Q: The target is the DUF6673 domain-containing protein from Clostridium, and the binder is a nanobody.
Target sequence: MIKINGVEFEFDPFDADEVEKGEKELEKVARKLENPPKNLKSKSESIRYTVKCVGDFLNAVLGEDAAEKVFKGKANFRIAMKAFIEMKEEMVKQDIELEKYMENKLGKYSPNRLERRKNNFNKNKRR
Starting nanobody: QVQLQESGGGLVQAGGSLRLSCAASGNDVNPIFMGWYRQAPGKEREFVAAIARTELTIYADSVKGRFTISRDNAKNTVYLQMNSLKPEDTAVYYCASLPRDYWGQGTQVTVSS
Residues are numbered sequentially along each chain. The structures and binding outcomes here are all computed estimates; none has been measured. The starting nanobody is the first incumbent. Take the variant with I32N and F33G in CDR1 and R100S in CDR3: affinity-enhancing, affinity-reducing or affinity-neutral?

A: Affinity-reducing, by prediction, so the incumbent stays. In it, the binder's I32 touches the target's L33, F33 covers F77 and M81, and R100 forms salt bridges with E27 and E34. None of the three replacements is placed with confidence. The likely cost is lost nonpolar cover and lost charge pairing, though the three substitutions can't be separated.

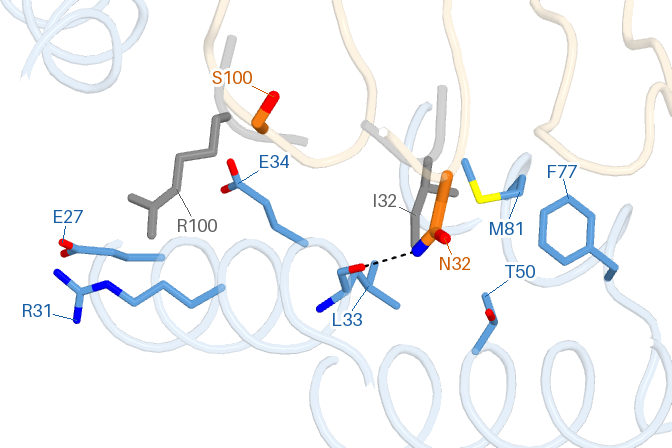
Close-up of R100S and I32N, with the old side chains gray, the new ones orange, and target residues E27, R31, L33, E34, T50, F77 and M81 blue. In every panel, a dashed line is a polar contact in that particular model; a bond that most other predictions lack is treated as absent in the text.

Q: Next, F33M in CDR1 with R53G in CDR2. Would the complex be more or less stable?

A: About equally stable, according to the predictions, and the incumbent is kept. M33 still covers the target's F77 and M81, probably because methionine, like phenylalanine, is large and nonpolar. Neither R53 nor G53 makes a lasting contact. The pose shifts, and the binder's framework R45 gains a salt bridge with the target's E89, without a predicted benefit overall.

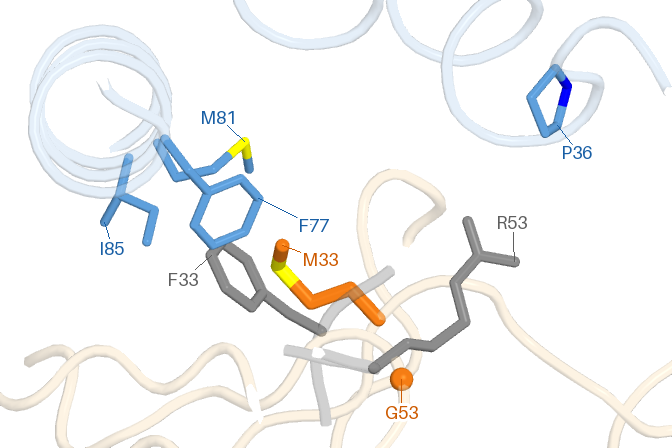
Close-up of F33M and R53G, with target residues P36, F77, M81 and I85.

Q: Is the variant with L56I in CDR2 and S97Y in CDR3 worth pursuing for binding?

A: Yes, it is predicted to bind far better, and both substitutions carry forward. I56 keeps L56's contact with the target's F77 and adds R78. S97 had no stable partner, whereas Y97 lies against E34 and hydrogen-bonds to it. The pose also shifts: the backbones of L98 and R100 now hydrogen-bond to K88, while F33 loses F77 and P99 loses L33 and F84. Tyrosine's size and polar hydroxyl plausibly suit E34, but the gain belongs to the pair.

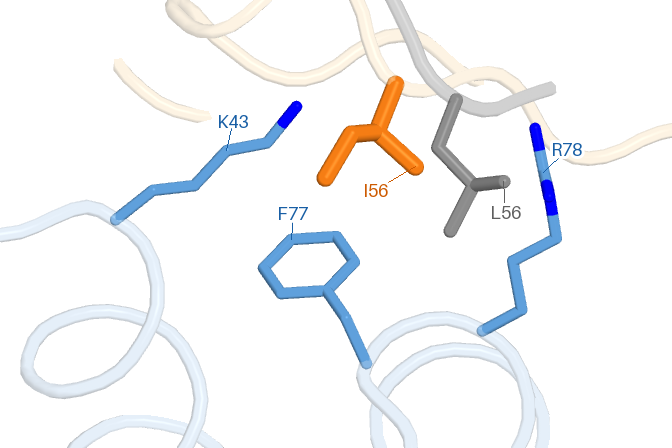
Close-up of L56I, with target residues K43, F77 and R78.

Q: On that new incumbent, I58L in CDR2. Weaker or stronger?

A: Neither, as far as the model can tell, so I58 stays. I58 touches the target's M81; L58 reaches R78, M81 and K82. Nearby, A52 gains M81 and I56 loses R78. Isoleucine and leucine are nonpolar and equal in size, which may be why the swap matters so little.

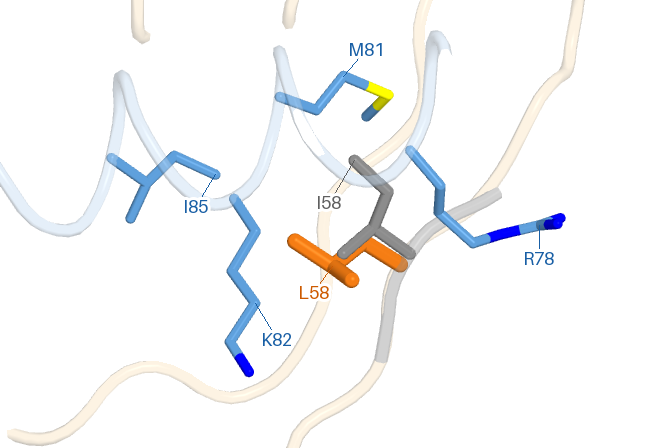
Close-up of I58L, with target residues R78, M81, K82 and I85.

Q: Now T54F in CDR2 with P99L and D101Y in CDR3. How would you categorise that variant?

A: Affinity-enhancing, on the computed evidence, and all three substitutions join the incumbent. T54 had no stable contact; F54 lies against the target's L40, K41, S42, K43 and S46. P99 met only A30, while L99 covers L33, E34 and F84. D101 made only slight contact with K88 and R127; Y101 meets L26, K88, V92 and F121, and its side chain hydrogen-bonds to K88's backbone. Larger side chains probably bury more of this surface, but no single substitution can claim the gain. The pose shifts too, with I32 losing L33.

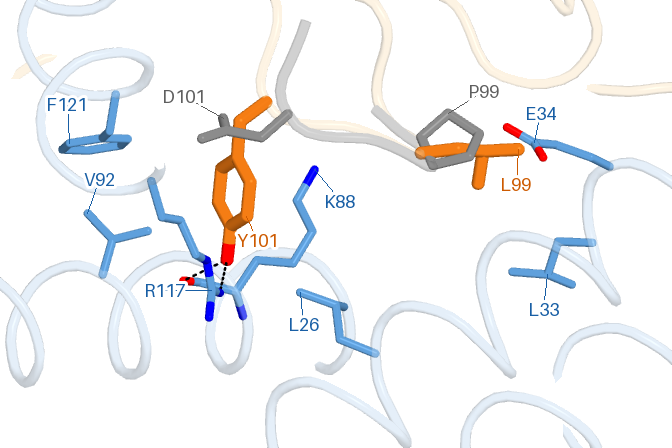
Close-up of D101Y and P99L, with target residues L26, L33, E34, K88, V92, R117 and F121.

Q: If A52F went into CDR2 of this incumbent, would the complex be more or less stable?

A: About equally stable, the predictions suggest, so A52 remains. A52 touches the target's F77, and F52 adds M81. The shifted pose also gives R53 a side-chain hydrogen bond to L33's backbone and T57 a backbone hydrogen bond to R78. Against that, F33 loses F77, and F54 loses K41 and S42. The gains and losses may simply offset each other.

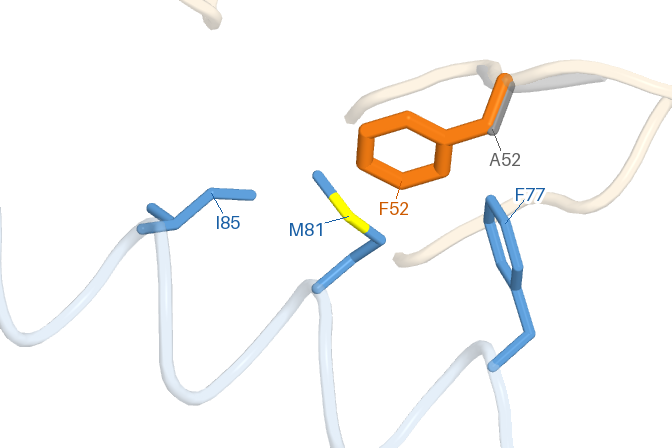
Close-up of A52F, the old binder laid onto the new pose, with target residues F77, M81 and I85.

Q: Is R53Y, also in CDR2, worth pursuing?

A: Not for binding; its predicted affinity is essentially unchanged, and R53 stays. R53 touches the target's P36. Y53 keeps that contact, adds S46, and hydrogen-bonds through its side chain to L33's backbone. The pose shifts as well. These contacts look richer on paper, and they don't explain why no improvement follows.

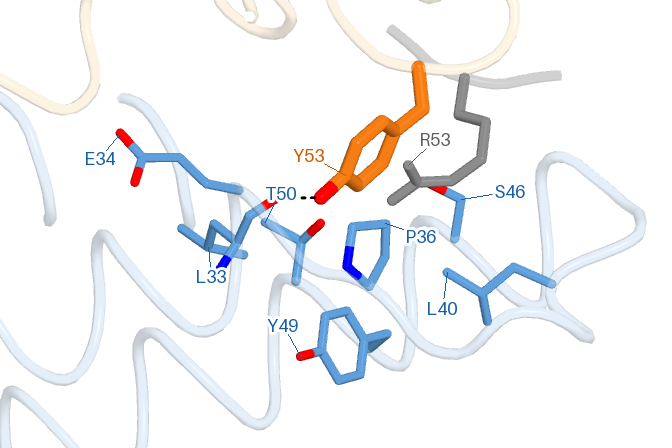
Close-up of R53Y, with target residues L33, E34, P36, L40, S46, Y49 and T50.

Q: What about R53W together with F54H? Weaker or stronger?

A: Weaker, by prediction, so the incumbent holds. W53 broadens R53's contact with the target's P36 to include L40, S46 and Y49. H54 keeps F54's contacts with K41 and S42 and hydrogen-bonds to S46, but gives up L40 and K43. Histidine is smaller and more polar than phenylalanine, which may suit this patch less well. Still, the two substitutions came together, so the blame can't be assigned.

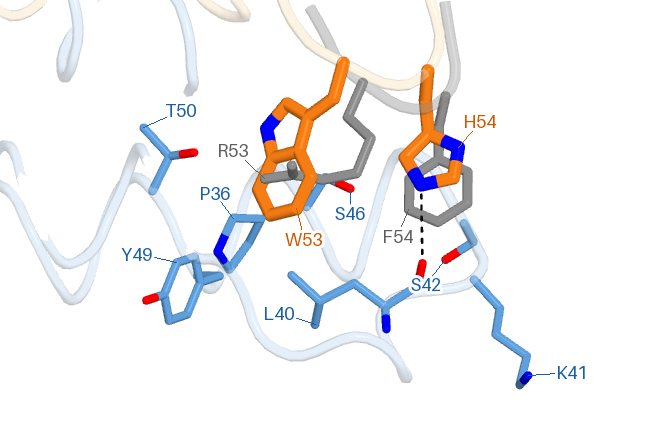
Close-up of F54H and R53W, with target residues P36, L40, K41, S42, S46, Y49 and T50.

Q: R100F in CDR3, on its own. Enhancing, reducing or neutral?

A: Strongly affinity-reducing, in the model's estimate, and R100 is retained. R100 forms salt bridges with the target's E27 and E34, touches A30, and hydrogen-bonds to K88 through its backbone, despite sitting near the like-charged R31. F100 keeps A30, E34 and the backbone bond, but not the salt bridges. Losing a positive charge beside two glutamates is the likeliest reason. The pose also shifts, costing L98 its contact with M81 and Y101 its hydrogen bond to K88's backbone.

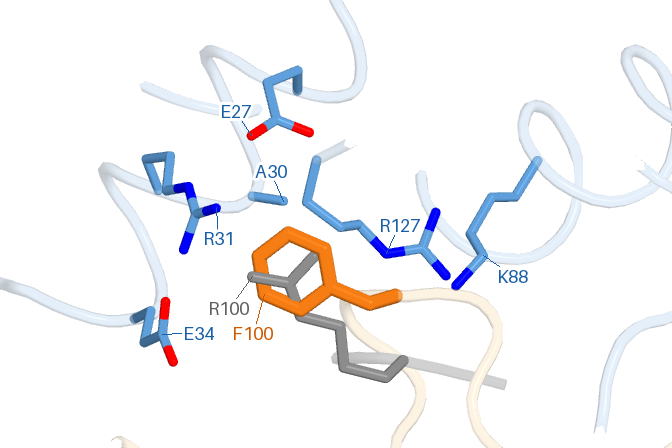
Close-up of R100F, with target residues E27, A30, R31, E34, K88 and R127.

Q: Would I58L, R100Q and Y102Q together make the complex more or less stable?

A: Far less stable, according to the predictions; none is adopted. L58 touches only the target's K82, where I58 met F77, R78 and M81. Q100 hydrogen-bonds to E34 and keeps the backbone bond to K88, but an uncharged side chain can't form R100's salt bridges. Position 102 has no lasting contact before or after. The pose shifts too. I58L alone changed little earlier, so R100Q is a plausible main cause, though not an isolated one.

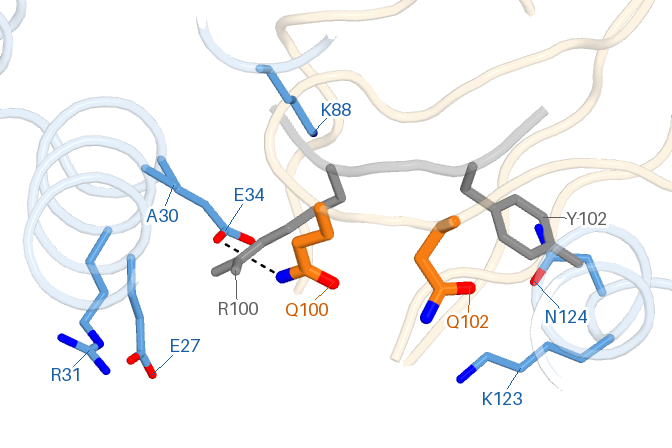
Close-up of R100Q and Y102Q, with target residues E27, A30, R31, E34, K88, K123 and N124.

Q: Is L99R, next door in CDR3, worth pursuing?

A: No, it is predicted to bind far worse, and L99 stays. R99 does form salt bridges with the target's E27 and E34 and touches A30, but it sits near R31 and gives up L99's contacts with L33 and F84. In the shifted pose F33 and I58 also lose F77. A charged side chain probably serves poorly where a nonpolar one covered L33 and F84, even with glutamates in reach.

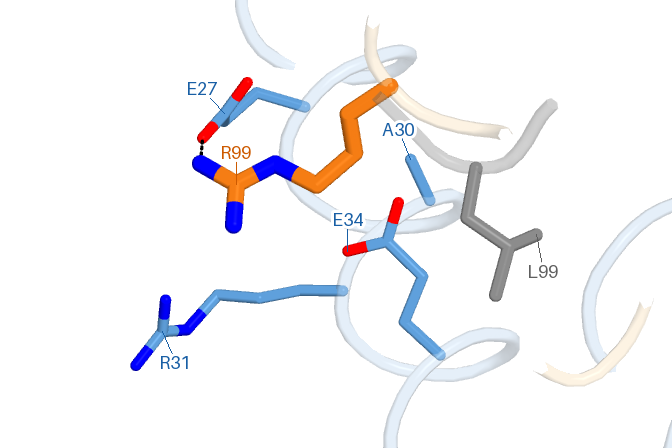
Close-up of L99R, the old binder laid onto the new pose, with target residues E27, A30, R31 and E34.

Q: R100K keeps the positive charge. Weaker or stronger than the incumbent?

A: Weaker, the model expects, so R100 stays again. K100 keeps the backbone hydrogen bond to the target's K88, but no salt bridge to E27 or E34 is modelled. The pose shifts: F33 trades F77 for F84 and I85, Y37 gains a hydrogen bond to E89, and F54 loses K41 and S42. Positive charge alone seems insufficient here; arginine's larger charged group may be what spans both glutamates.

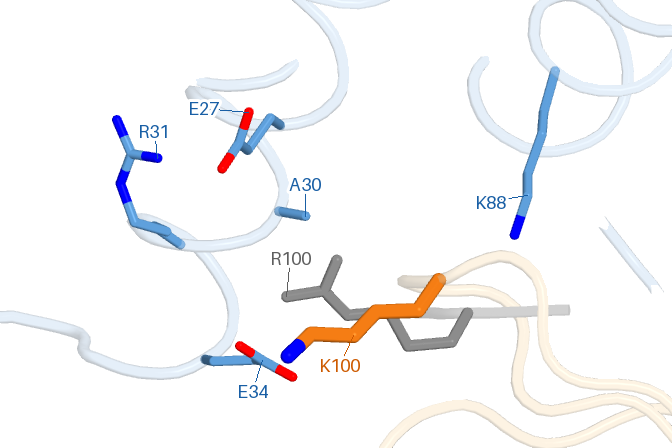
Close-up of R100K, with target residues E27, A30, R31, E34 and K88.

Q: Categorise I56V in CDR2.

A: Affinity-enhancing, by prediction, and V56 enters the incumbent. I56 touches the target's K43 and F77; V56 keeps F77 and exchanges K43 for R78. F33 again trades F77 for F84 and I85, and Y37 again gains the hydrogen bond to E89, while R53 loses P36 and F54 loses K41. The same F33 and Y37 changes accompanied the weaker R100K variant, so the contacts don't clearly explain this gain.

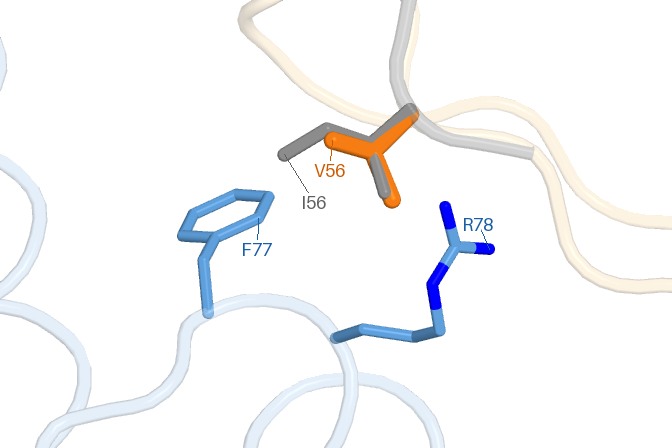
Close-up of I56V, the old binder laid onto the new pose, with target residues F77 and R78.

Q: With V29S in CDR1 and A52F and V56I in CDR2, is the complex more or less stable?

A: Less stable, on the computed evidence, so the incumbent stands. Position 29 has no lasting contact either way. F52 keeps the target's F77 but loses A52's contact with M81, and I56 returns to K43 and F77. F33 loses F84 and I85, and Y37 loses E89. Undoing the favorable valine may contribute, but the three substitutions can't be untangled.

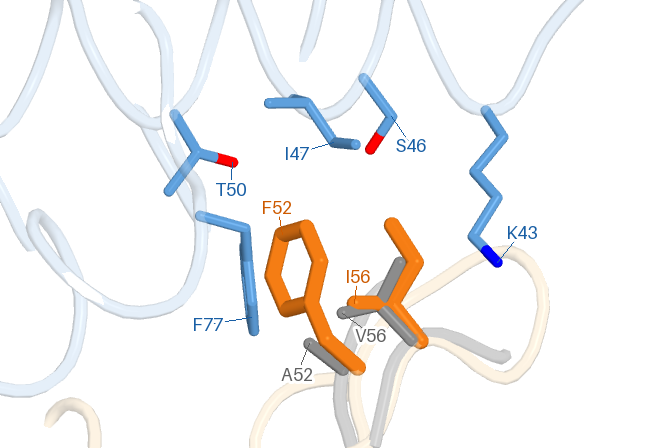
Close-up of V56I and A52F, the old binder laid onto the new pose, with target residues K43, S46, I47, T50 and F77.

Q: Is R53W worth pursuing by itself on this incumbent?

A: Not for binding; the prediction is unchanged, and R53 stays. R53 only grazes the target's S46 and F77, while W53 lies against L33, T50, F77 and M81. The binder's framework E44 also gains a salt bridge with the target's K100. None of this brings a predicted gain, perhaps because the added contacts are weak ones.

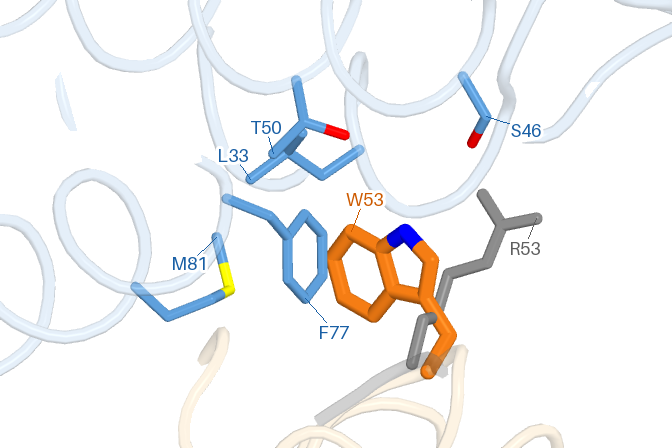
Close-up of R53W, with target residues L33, S46, T50, F77 and M81.

Q: Y101T with Y102W in CDR3: weaker or stronger?

A: Neither, by the model's reckoning, so both tyrosines stay. Y101 lies against the target's L26, K88 and V92, whereas T101 makes only faint contact with K88, N120 and K123. W102 meets K123, where Y102 had no stable partner. The larger aromatic at 102 may compensate for the smaller side chain at 101, but the pair can't settle that.

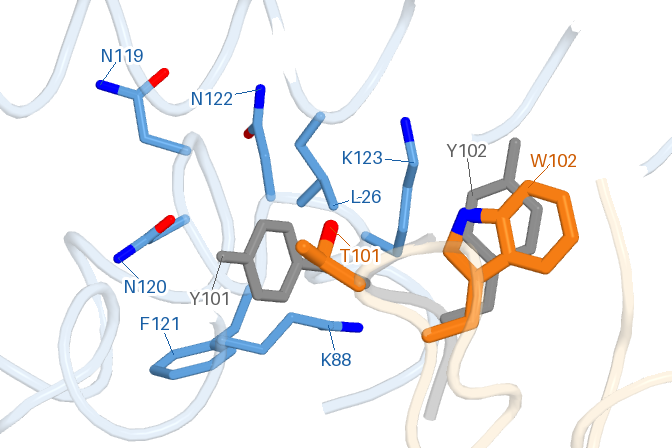
Close-up of Y101T and Y102W, with target residues L26, K88, N119, N120, F121, N122 and K123.

Q: And L98Q with R100W, also in CDR3? Enhancing, reducing or neutral?

A: Strongly affinity-reducing, the predictions say, and neither is adopted. L98 hydrogen-bonds to the target's K88 through its backbone, and R100 has its salt bridges with E27 and E34. Neither replacement is placed with confidence. Losing R100's charge is again a likely contributor, but L98Q may matter too.

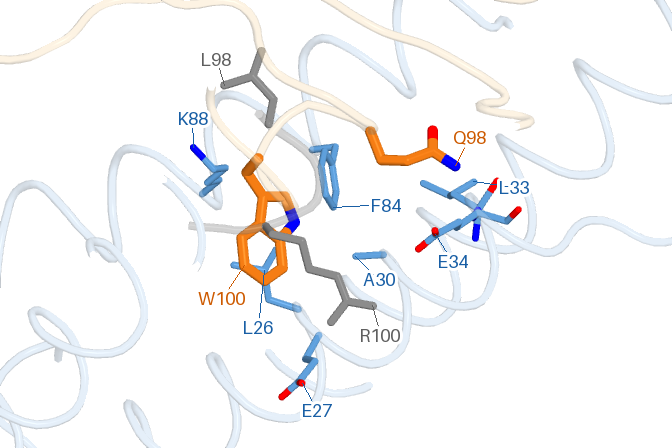
Close-up of R100W and L98Q, with target residues L26, E27, A30, L33, E34, F84 and K88.

Q: Which binder stands as the overall best?

A: The incumbent carrying T54F, L56V, S97Y, P99L and D101Y. It is predicted to bind far better than the starting nanobody, through an interface modelled with moderate confidence.
Final nanobody: QVQLQESGGGLVQAGGSLRLSCAASGNDVNPIFMGWYRQAPGKEREFVAAIARFEVTIYADSVKGRFTISRDNAKNTVYLQMNSLKPEDTAVYYCAYLLRYYWGQGTQVTVSS

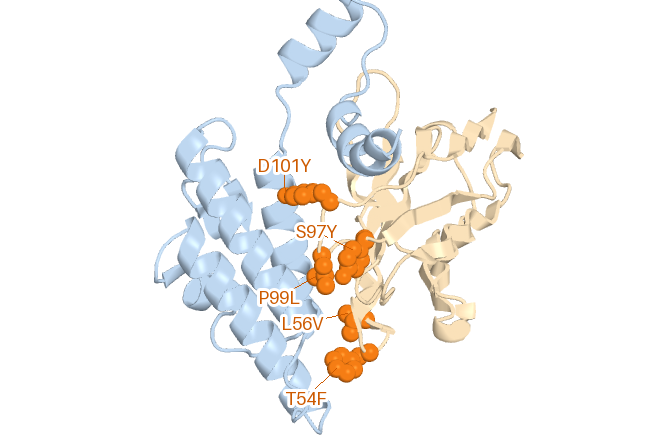
The whole final complex, target pale blue and binder pale orange, with the side chains that differ from the start as orange spheres.

Q: So what does this target want from a binder?

A: The predictions favor, above all, arginine at 100, facing the target's E27 and E34. Every variant that replaced it came out weaker, including phenylalanine and lysine on their own. Beside it, position 99 favors a nonpolar side chain such as leucine over L33 and F84; arginine there is strongly disfavored.

In CDR2, valine at 56 is favored over isoleucine against F77 and R78. Phenylalanine at 54 and tyrosine at 97, near E34, arrived in improved variants, but always with other substitutions, so their own shares are unknown. Position 33 appears to want a large nonpolar side chain; methionine was tolerated alongside R53G.

Other positions are more forgiving. Isoleucine or leucine serves at 58, and bulkier residues at 52 or 53 bring no predicted gain by themselves. Tyrosine at 101 came with an improvement, yet threonine there was tolerated alongside W102.

What to avoid is removing the charge at 100, placing one at 99, or judging a substitution by how many contacts it adds. Several variants gained contacts without any predicted gain in binding.